# Editing a nanobody against alpha-ribazole phosphatase

The target is a bacterial alpha-ribazole phosphatase: MQLYLIRHPTPQVAMGICYGRTDLALAGDVAAAAARIAPQLPTQAPLFTSPLQRCRQLADALHPAPRSDPRLREMNFGAWEMRPWNQIQREALDGWAADPLGYAPPGGESVAQLQARVQDFVMELRREGLEHAALVTHAGVLKVIVGHSRQLPAREWMALKFEYESVICVSIQ

The starting nanobody, numbered sequentially along its chain, is: QVQLQESGGGLVQAGGSLRLSCAASGNTSSIIQMGWYRQAPGKEREFVAAIILWWHTEYADSVKGRFTISRDNAKNTVYLQMNSLKPEDTAVYYCASDFGDYWGQGTQVTVSS

In silico complex, binder last:
Amino acid sequence: MQLYLIRHPTPQVAMGICYGRTDLALAGDVAAAAARIAPQLPTQAPLFTSPLQRCRQLADALHPAPRSDPRLREMNFGAWEMRPWNQIQREALDGWAADPLGYAPPGGESVAQLQARVQDFVMELRREGLEHAALVTHAGVLKVIVGHSRQLPAREWMALKFEYESVICVSIQ
Amino acid sequence: QVQLQESGGGLVQAGGSLRLSCAASGNTSSIIQMGWYRQAPGKEREFVAAIILWWHTEYADSVKGRFTISRDNAKNTVYLQMNSLKPEDTAVYYCASDFGDYWGQGTQVTVSS
């Protein structure tokens, strides 16, 4: 299956702010973003989206009937949400550095929990027997999917970078 | 407990590229943030780019789209890829970790017009 991975456009948030599950608005013109992305997608592929508005609004502009799935949400950073990264307590960030997969911010989820729900979604998607599909989602979800497809160890795929509005095609076996 | 060593500076023509490296040694498993700052003659040190853990990156507006910060966790090394260099980018570039708790000695970047 050829999976077209799309990162949402720039959200309306200040530089350096931690966010994941917070339902941020888009900063720019979603129709313009869709016009840049649509030529990079296969015609008539099913489109799946995170339910968060920064993804859903792009998905609605790209496809007449996007399929929303909560497993495509960004990592929930819990108590860190909407705080500057440089104001998150040093001890909390030390905890994450010591256990990159297992540490969860208070009220949030761990990277391992993100990985599990995204892999569960991809496995279910594979059972549909699709040749092509597109996903409108977030950087954390892209890291999981691309990291798995490239067989990267966790510390490598967690460091992957994706630009806003980027489109990446991967083969899912 | 952390020691930082910059490399890759030099003289380059405007429009050119350089790649700076910052190798960390010592107790590197505790490093949360790595970043680049620069100081031009007669000016205060200014933020250029940072990476928090392996997850979040930030850039100063003056370098966004031209500079890319990356981290090689296996080598405990952070890179600054500098493209489309301008004379205004001429400065001593400093690597820093953990929001300024540790600093390197700096590396000179000179961009000729």
């Amino acid at each position: 299956m050829q999976l077209y991975l799309i990162r949402h456009p720039t959200p309306q948030v200040a530089m350096g702010i931690c966010y994941g599950r917070t339902d941020l608005a888009l900063a720019g013109d979603v129709a313009a973003a869709a016009a840049r992305i649509a030529p990079q997608l296969p015609t008539q592929a099913p489109l799946f989206t995170s339910p968060l508005q920064r993804c859903r609004q792009l998905a609605d502009a790209l496809h007449p009937a996007p399929r929303s799935d909560p497993r495509l949400r960004e990592m929930n950073f819990g108590a860190w949400e909407m705080r500057p990264w440089n104001q998150i307590q040093r001890e909390a960030l030390d905890g994450w550095a010591a256990d990159p997969l297992g540490y969860a911010p208070p009220g949030g989820e761990s990277v391992a929990q993100l990985q599990a729900r995204v892999q569960d979604f991809v496995m279910e998607l594979r059972r549909e027997g699709l040749e092509h599909a597109a996903l409108v989602t977030h950087a954390g979800v892209l890291k999981v999917i691309v990291g798995h497809s490239r067989q990267l160890p966790a510390r490598e795929w967690m460091a992957l970078k994706f630009e806003y509005e980027s489109v990446i095609c991967v083969s899912i076996q | 407990q952390v020691q930082l060593q910059e490399s890759g500076g030099g003289l380059v023509q405007a429009g050119g590229s350089l790649r700076l490296s910052c190798a960390a040694s010592g107790n590197t498993s505790s490093i949360i943030q790595m970043g680049w700052y620069r100081q031009a003659p007669g000016k205060e040190r200014e933020f250029v780019a940072a990476i928090i853990l392996w997850w979040h990156t930030e850039y100063a507006d003056s370098v966004k789209g031209r500079f890319t910060i990356s981290r090689d966790n296996a080598k405990n090394t952070v890179y600054l890829q500098m493209n489309s260099l301008k004379p205004e980018d001429t400065a001593v570039y400093y690597c820093a970790s953990d929001f300024g708790d540790y600093w390197g000695q700096g590396t000179q970047v000179t961009v000729s017009s």

Every structure and binding outcome here comes from a computed prediction, and none is measured.

1. The first mutant, I52Y, is predicted to bind far worse than the starting design, which serves as the reference until a mutant beats it. Ile52, in the binder's CDR2 loop, rests against the target's Trp85. With tyrosine, the binder cannot be placed reliably, perhaps because the larger ring does not fit there.

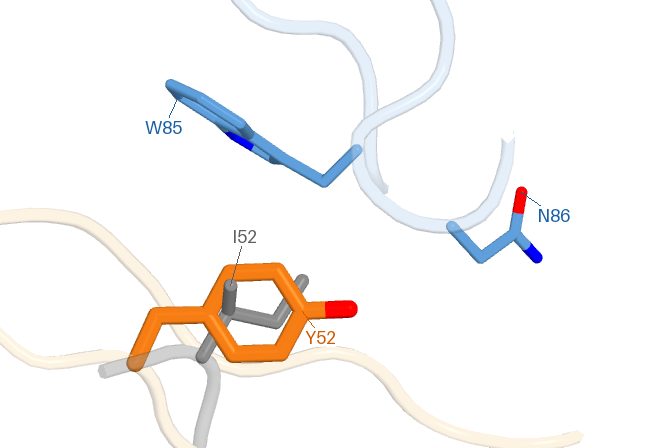
I52Y near target Trp85 and Asn86, with the old side chain gray, the new one orange and target residues blue. These views use one predicted model apiece and draw its polar contacts as dashes; a bond that most other predictions lack is treated as absent in the text.

2. S30Y, in CDR1, weakens predicted binding. The binder's Ser30 only grazes the target's Arg90 and Asp94. A bulky ring may be awkward beside these charged helix residues, but the mutant's placement is too uncertain to show a cause.

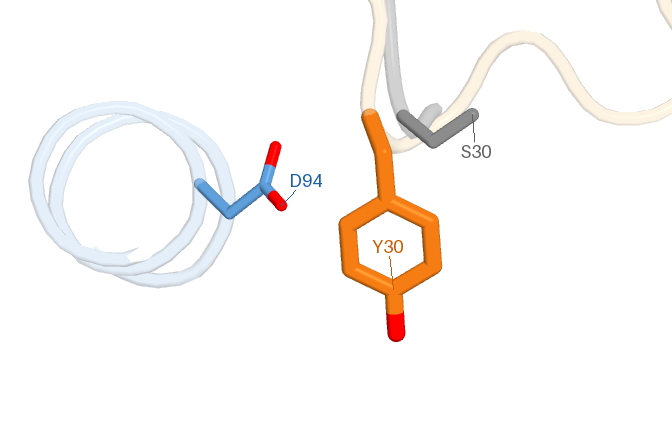
S30Y, overlaid on the reference pose, beside target Asp94.

3. With I32E and L53D together, predicted binding is far weaker. In the reference, CDR1's Ile32 lies against the target's Arg90, Leu93 and Asp94, while CDR2's Leu53 meets Trp96 and Ala97 on the same helical stretch. No dependable complex emerges. Burying carboxylates on this partly greasy surface is probably costly, though either edit could be responsible.

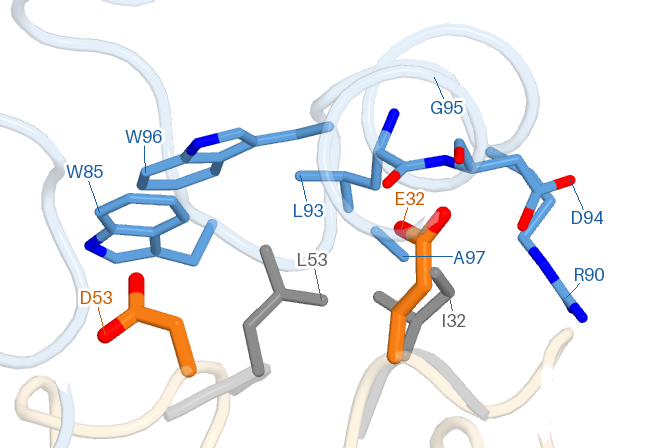
I32E and L53D, overlaid on the reference pose, near target Arg90, Leu93, Asp94 and Trp96.

4. Pairing S29K with I52Y gives a mutant predicted to bind far worse. The binder's Ser29, in CDR1, has no consistent target contact, and where the lysine ends up is unclear. Since I52Y alone causes a large drop, the tyrosine is the likelier cause.

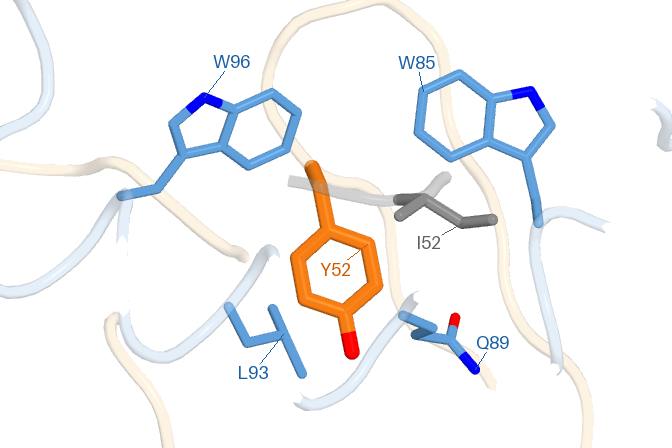
I52Y among target Trp85, Gln89, Leu93 and Trp96.

5. The mutant carrying I32V and W54E is predicted to bind worse. Trp54, in CDR2, normally covers the target's Trp96, Pro100, Met158 and Ala159, a nonpolar group ill suited to glutamate. Valine is a milder change, but without a trustworthy model or separate edits, this mutant cannot apportion the loss.

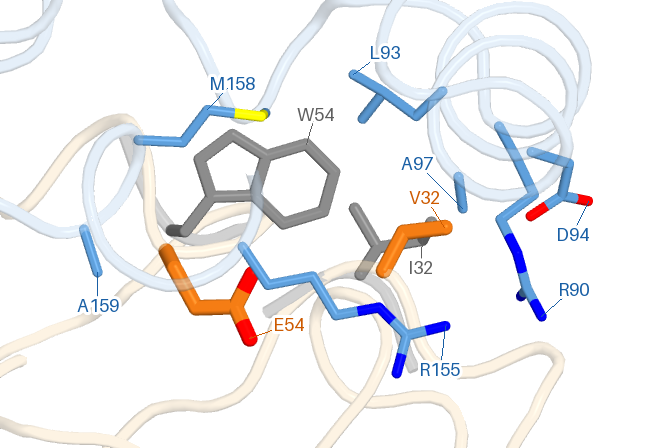
I32V and W54E near target Arg90, Leu93, Met158 and Ala159.

6. Predicted binding is weaker with I51P. This CDR2 isoleucine makes only glancing contact with the target's Lys161, so lost packing explains little. The mutant has no clear docking position. Proline removes a backbone NH and restricts the chain, which may distort the contact-rich stretch that follows.

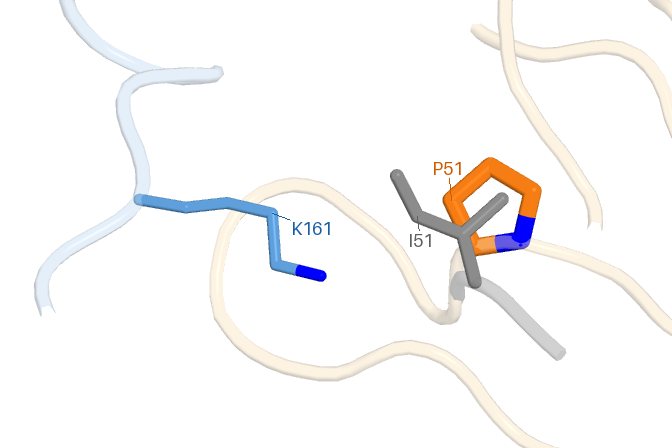
I51P beside target Lys161.

7. Combining I32V with D101E strengthens predicted binding, and both edits enter the reference. Val32 keeps isoleucine's contacts with the target's Arg90, Leu93 and Asp94. In CDR3, Asp101's salt bridge to Arg90 gives way to a faint contact from glutamate. Elsewhere, the binder's Trp54 gains a backbone hydrogen bond to target Lys161, while its His56 loses a hydrogen bond to target Trp85. Neither edit can be credited alone.

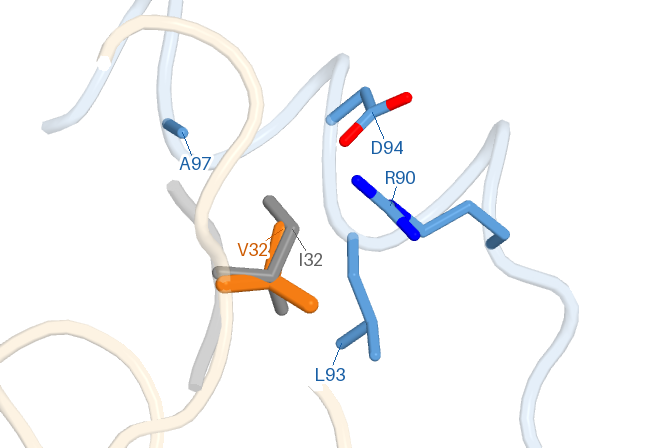
I32V against target Arg90, Leu93, Asp94 and Ala97.

8. On its own, W54E is predicted to bind far worse than the new reference. Here Trp54 contacts the target's Ala97, Pro100, Met158 and Ala159, and glutamate leaves no convincing bound arrangement. A charge likely pays to shed its water at this patch and gets little in return.

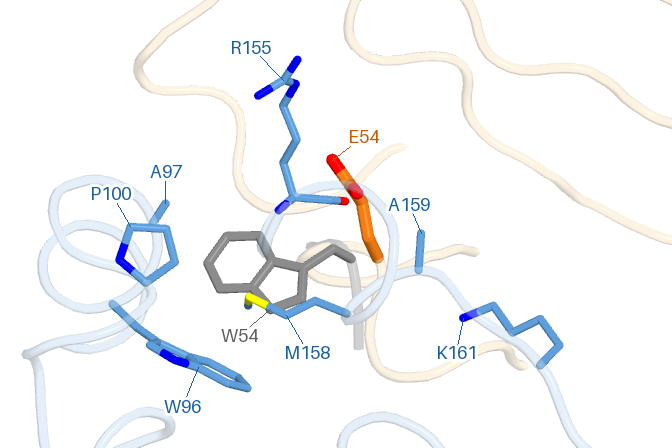
W54E near target Ala97, Pro100, Met158, Ala159 and Lys161.

9. D98N, in CDR3, is predicted to bind better and is carried forward. Asp98 forms a salt bridge with the target's Arg90, whereas the neutral asparagine merely brushes it. Meanwhile, the binder's His56 regains its hydrogen bond to target Trp85. The salt bridge may have been worth less than the cost of desolvating the aspartate.

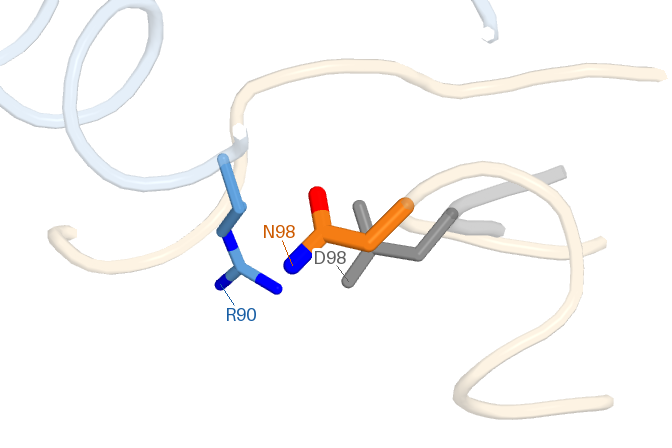
D98N beside target Arg90.

10. Q33E and W54F together give stronger predicted binding, making this mutant the reference. Binder position 33, in CDR1, has no lasting target contact before or after. Trp54 lies against the target's Ala97, Pro100 and Ala159, while Phe54 only skims Met158 and Ala159. These contacts do not explain the gain, which could come from either edit.

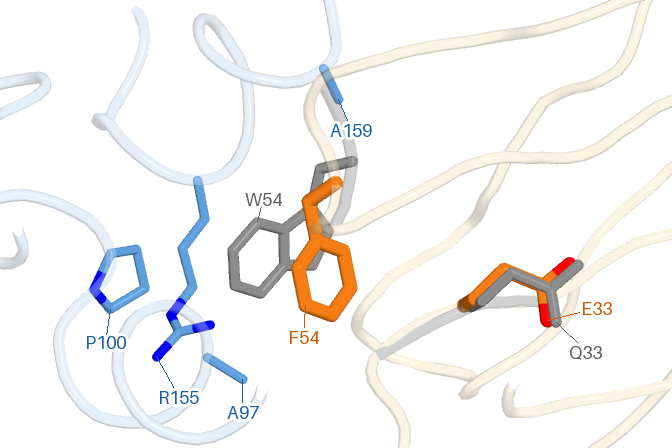
W54F and Q33E, with target Ala97, Pro100, Arg155 and Ala159.

11. H56P makes predicted binding far weaker. His56, in CDR2, both leans on the target's Trp85 and hydrogen bonds to it. The proline mutant cannot be docked with confidence, plausibly because it gives up those interactions and also bends the loop.

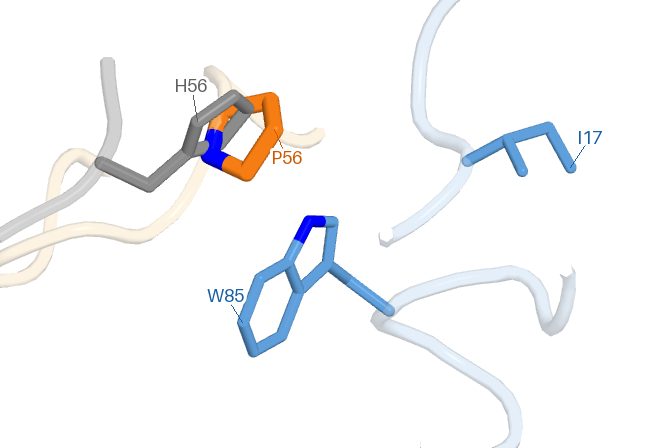
H56P near target Ile17 and Trp85.

12. A mutant with two CDR2 edits, L53Y and T57G, is predicted to bind far worse. Leu53 sits against the target's Leu93 and Trp96, and Thr57 against its Lys161. The new contacts are unresolved. Tyrosine may crowd the leucine's site, while glycine removes a side chain and may loosen the loop.

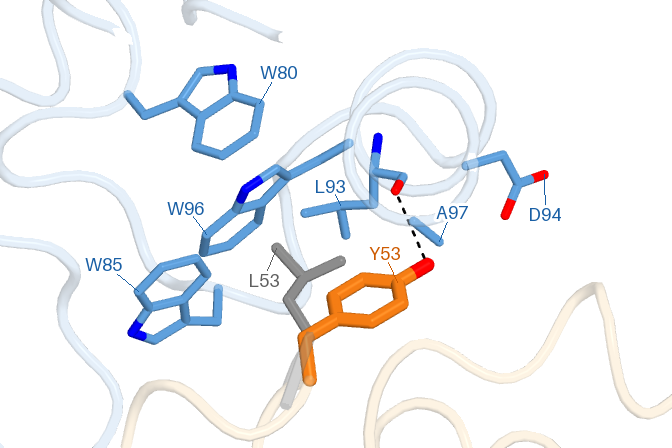
L53Y among target Trp80, Trp85, Leu93 and Trp96.

13. When L53Y comes with F99A, predicted binding is again far weaker. Phe99, in CDR3, covers the target's Trp85, Asn86 and Leu93, a span alanine is too small to match. No reliable complex results. L53Y is suspect after appearing in both losses, but neither mutant isolates it.

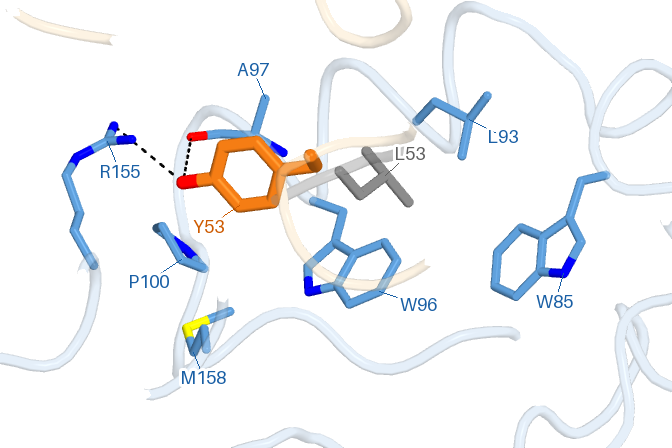
L53Y near target Trp85, Leu93, Trp96 and Ala97.

14. F99G alone is predicted to bind far worse. Glycine keeps none of the ring's steady contacts with the target's Trp85, Asn86 and Leu93. This suggests that Phe99 is an important anchor, although extra flexibility in CDR3 could add to the loss.

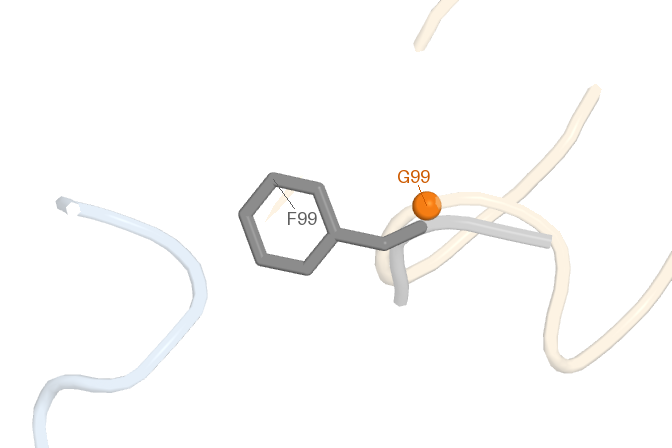
F99G, with the reference binder overlaid on the mutant's pose and no target residue near enough to draw.

15. Predicted binding becomes far weaker with V32F and E58D. Val32 contacts the target's Leu93 and Asp94, while Phe32 meets Arg90 and Leu93. In CDR2, the shorter Asp58 still reaches target Met15 but loses glutamate's packing against Gly16 and its hydrogen bond to that residue's backbone. The binder also loses Ser30's backbone hydrogen bond to Arg90 and Phe99's contact with Leu93. Extra bulk at 32, reduced reach at 58, or both may be responsible.

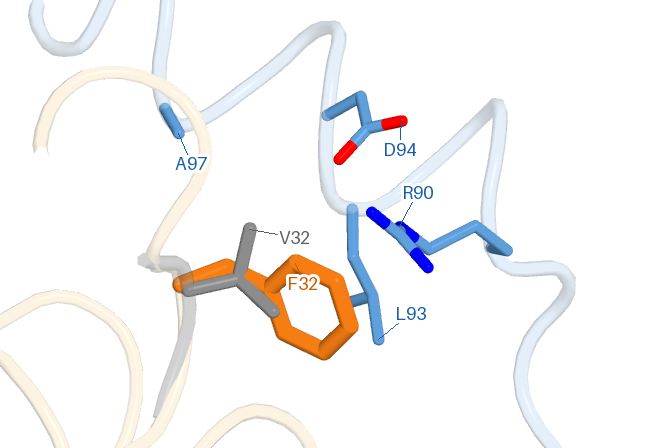
V32F against target Arg90, Leu93, Asp94 and Ala97.

16. F54M is predicted to bind better and joins the reference. Like phenylalanine, methionine only lightly touches the target's Met158 and Ala159, so the contacts leave the gain unexplained. A flexible, nonpolar side chain may settle here more easily than a ring, without glutamate's cost of burying a charge.

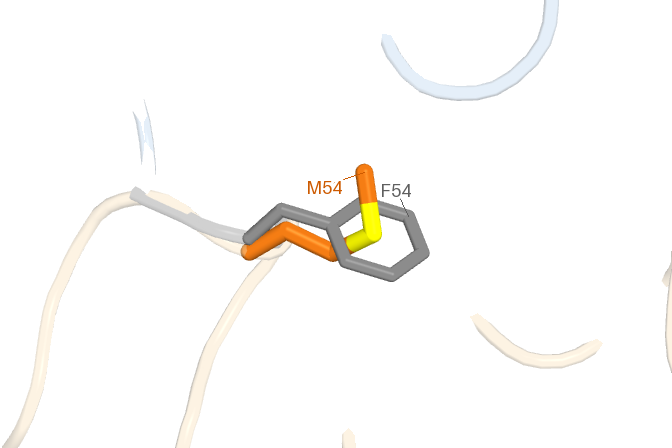
F54M, with no target residue near enough to draw.

17. L53I plus H56V leaves predicted binding far weaker. In the reference, Leu53 nestles among the target's Trp80, Leu93 and Trp96, and His56 rests on its Trp85. The mutant's placement is uncertain. Both replacements are hydrophobic but branch close to the backbone, so shape may matter as much as greasiness at one or both positions.

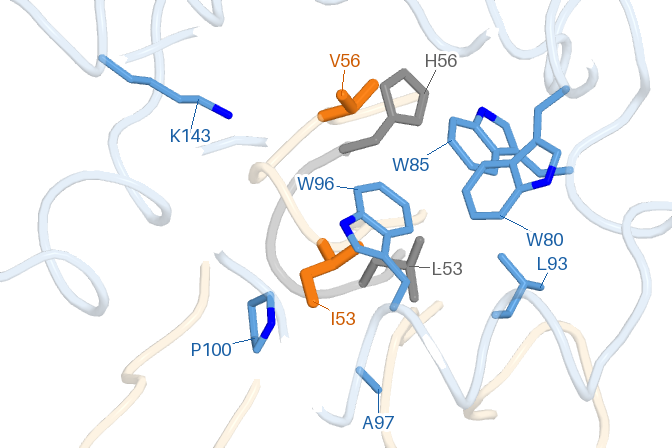
L53I and H56V near target Trp80, Trp85, Leu93 and Trp96.

The best design is mutant 16, which carries I32V, Q33E, W54M, D98N and D101E. It is predicted to bind far better than the start, with a confidently modelled interface.

Its sequence is: QVQLQESGGGLVQAGGSLRLSCAASGNTSSIVEMGWYRQAPGKEREFVAAIILMWHTEYADSVKGRFTISRDNAKNTVYLQMNSLKPEDTAVYYCASNFGEYWGQGTQVTVSS

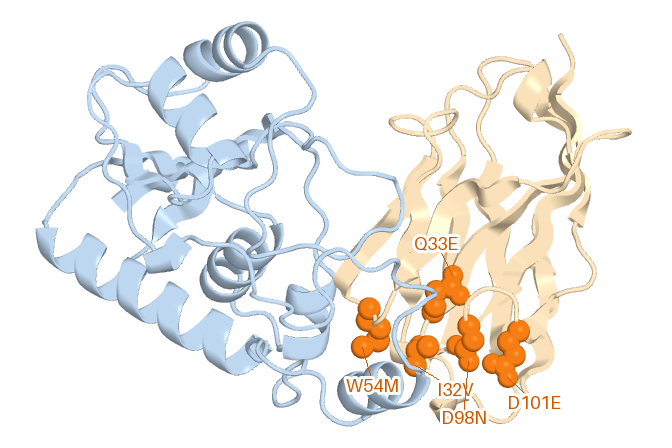
The final complex, with the target pale blue, the binder pale orange and side chains that differ from the start as orange spheres.

Against this target, the predictions favor a largely hydrophobic interface led by CDR2. The binder's Trp55 lies among the target's Met75, Trp96, Val111, Leu114, Gly140, Lys143 and Met158, with a backbone hydrogen bond to Lys143. It is never edited, so the case for a large aromatic there rests on contacts alone. Leu53 fits against target Trp80, Leu93 and Trp96, while the binder's aliphatic Ile52 and the rings of His56 and Phe99 gather around target Trp85.

Around that core, the binder's Glu58 reaches the backbone of target Gly16, its Thr57 meets Lys161, and its framework Phe47 covers Met15. Compact Val32 sits on target Leu93. Target Arg90 takes a backbone hydrogen bond from Ser30 and, in the final model, a salt bridge from Glu101, yet neutral asparagine is preferred to aspartate at binder position 98. At 54, the predictions favor flexible, nonpolar methionine.

They disfavor glutamate at 54, tyrosine at 30 or 52, proline at 51 or 56, and removal of the ring at 99. Bulk or charge at 32, replacing Leu53, and shortening Thr57 or Glu58 also look risky, though that evidence comes only from paired edits.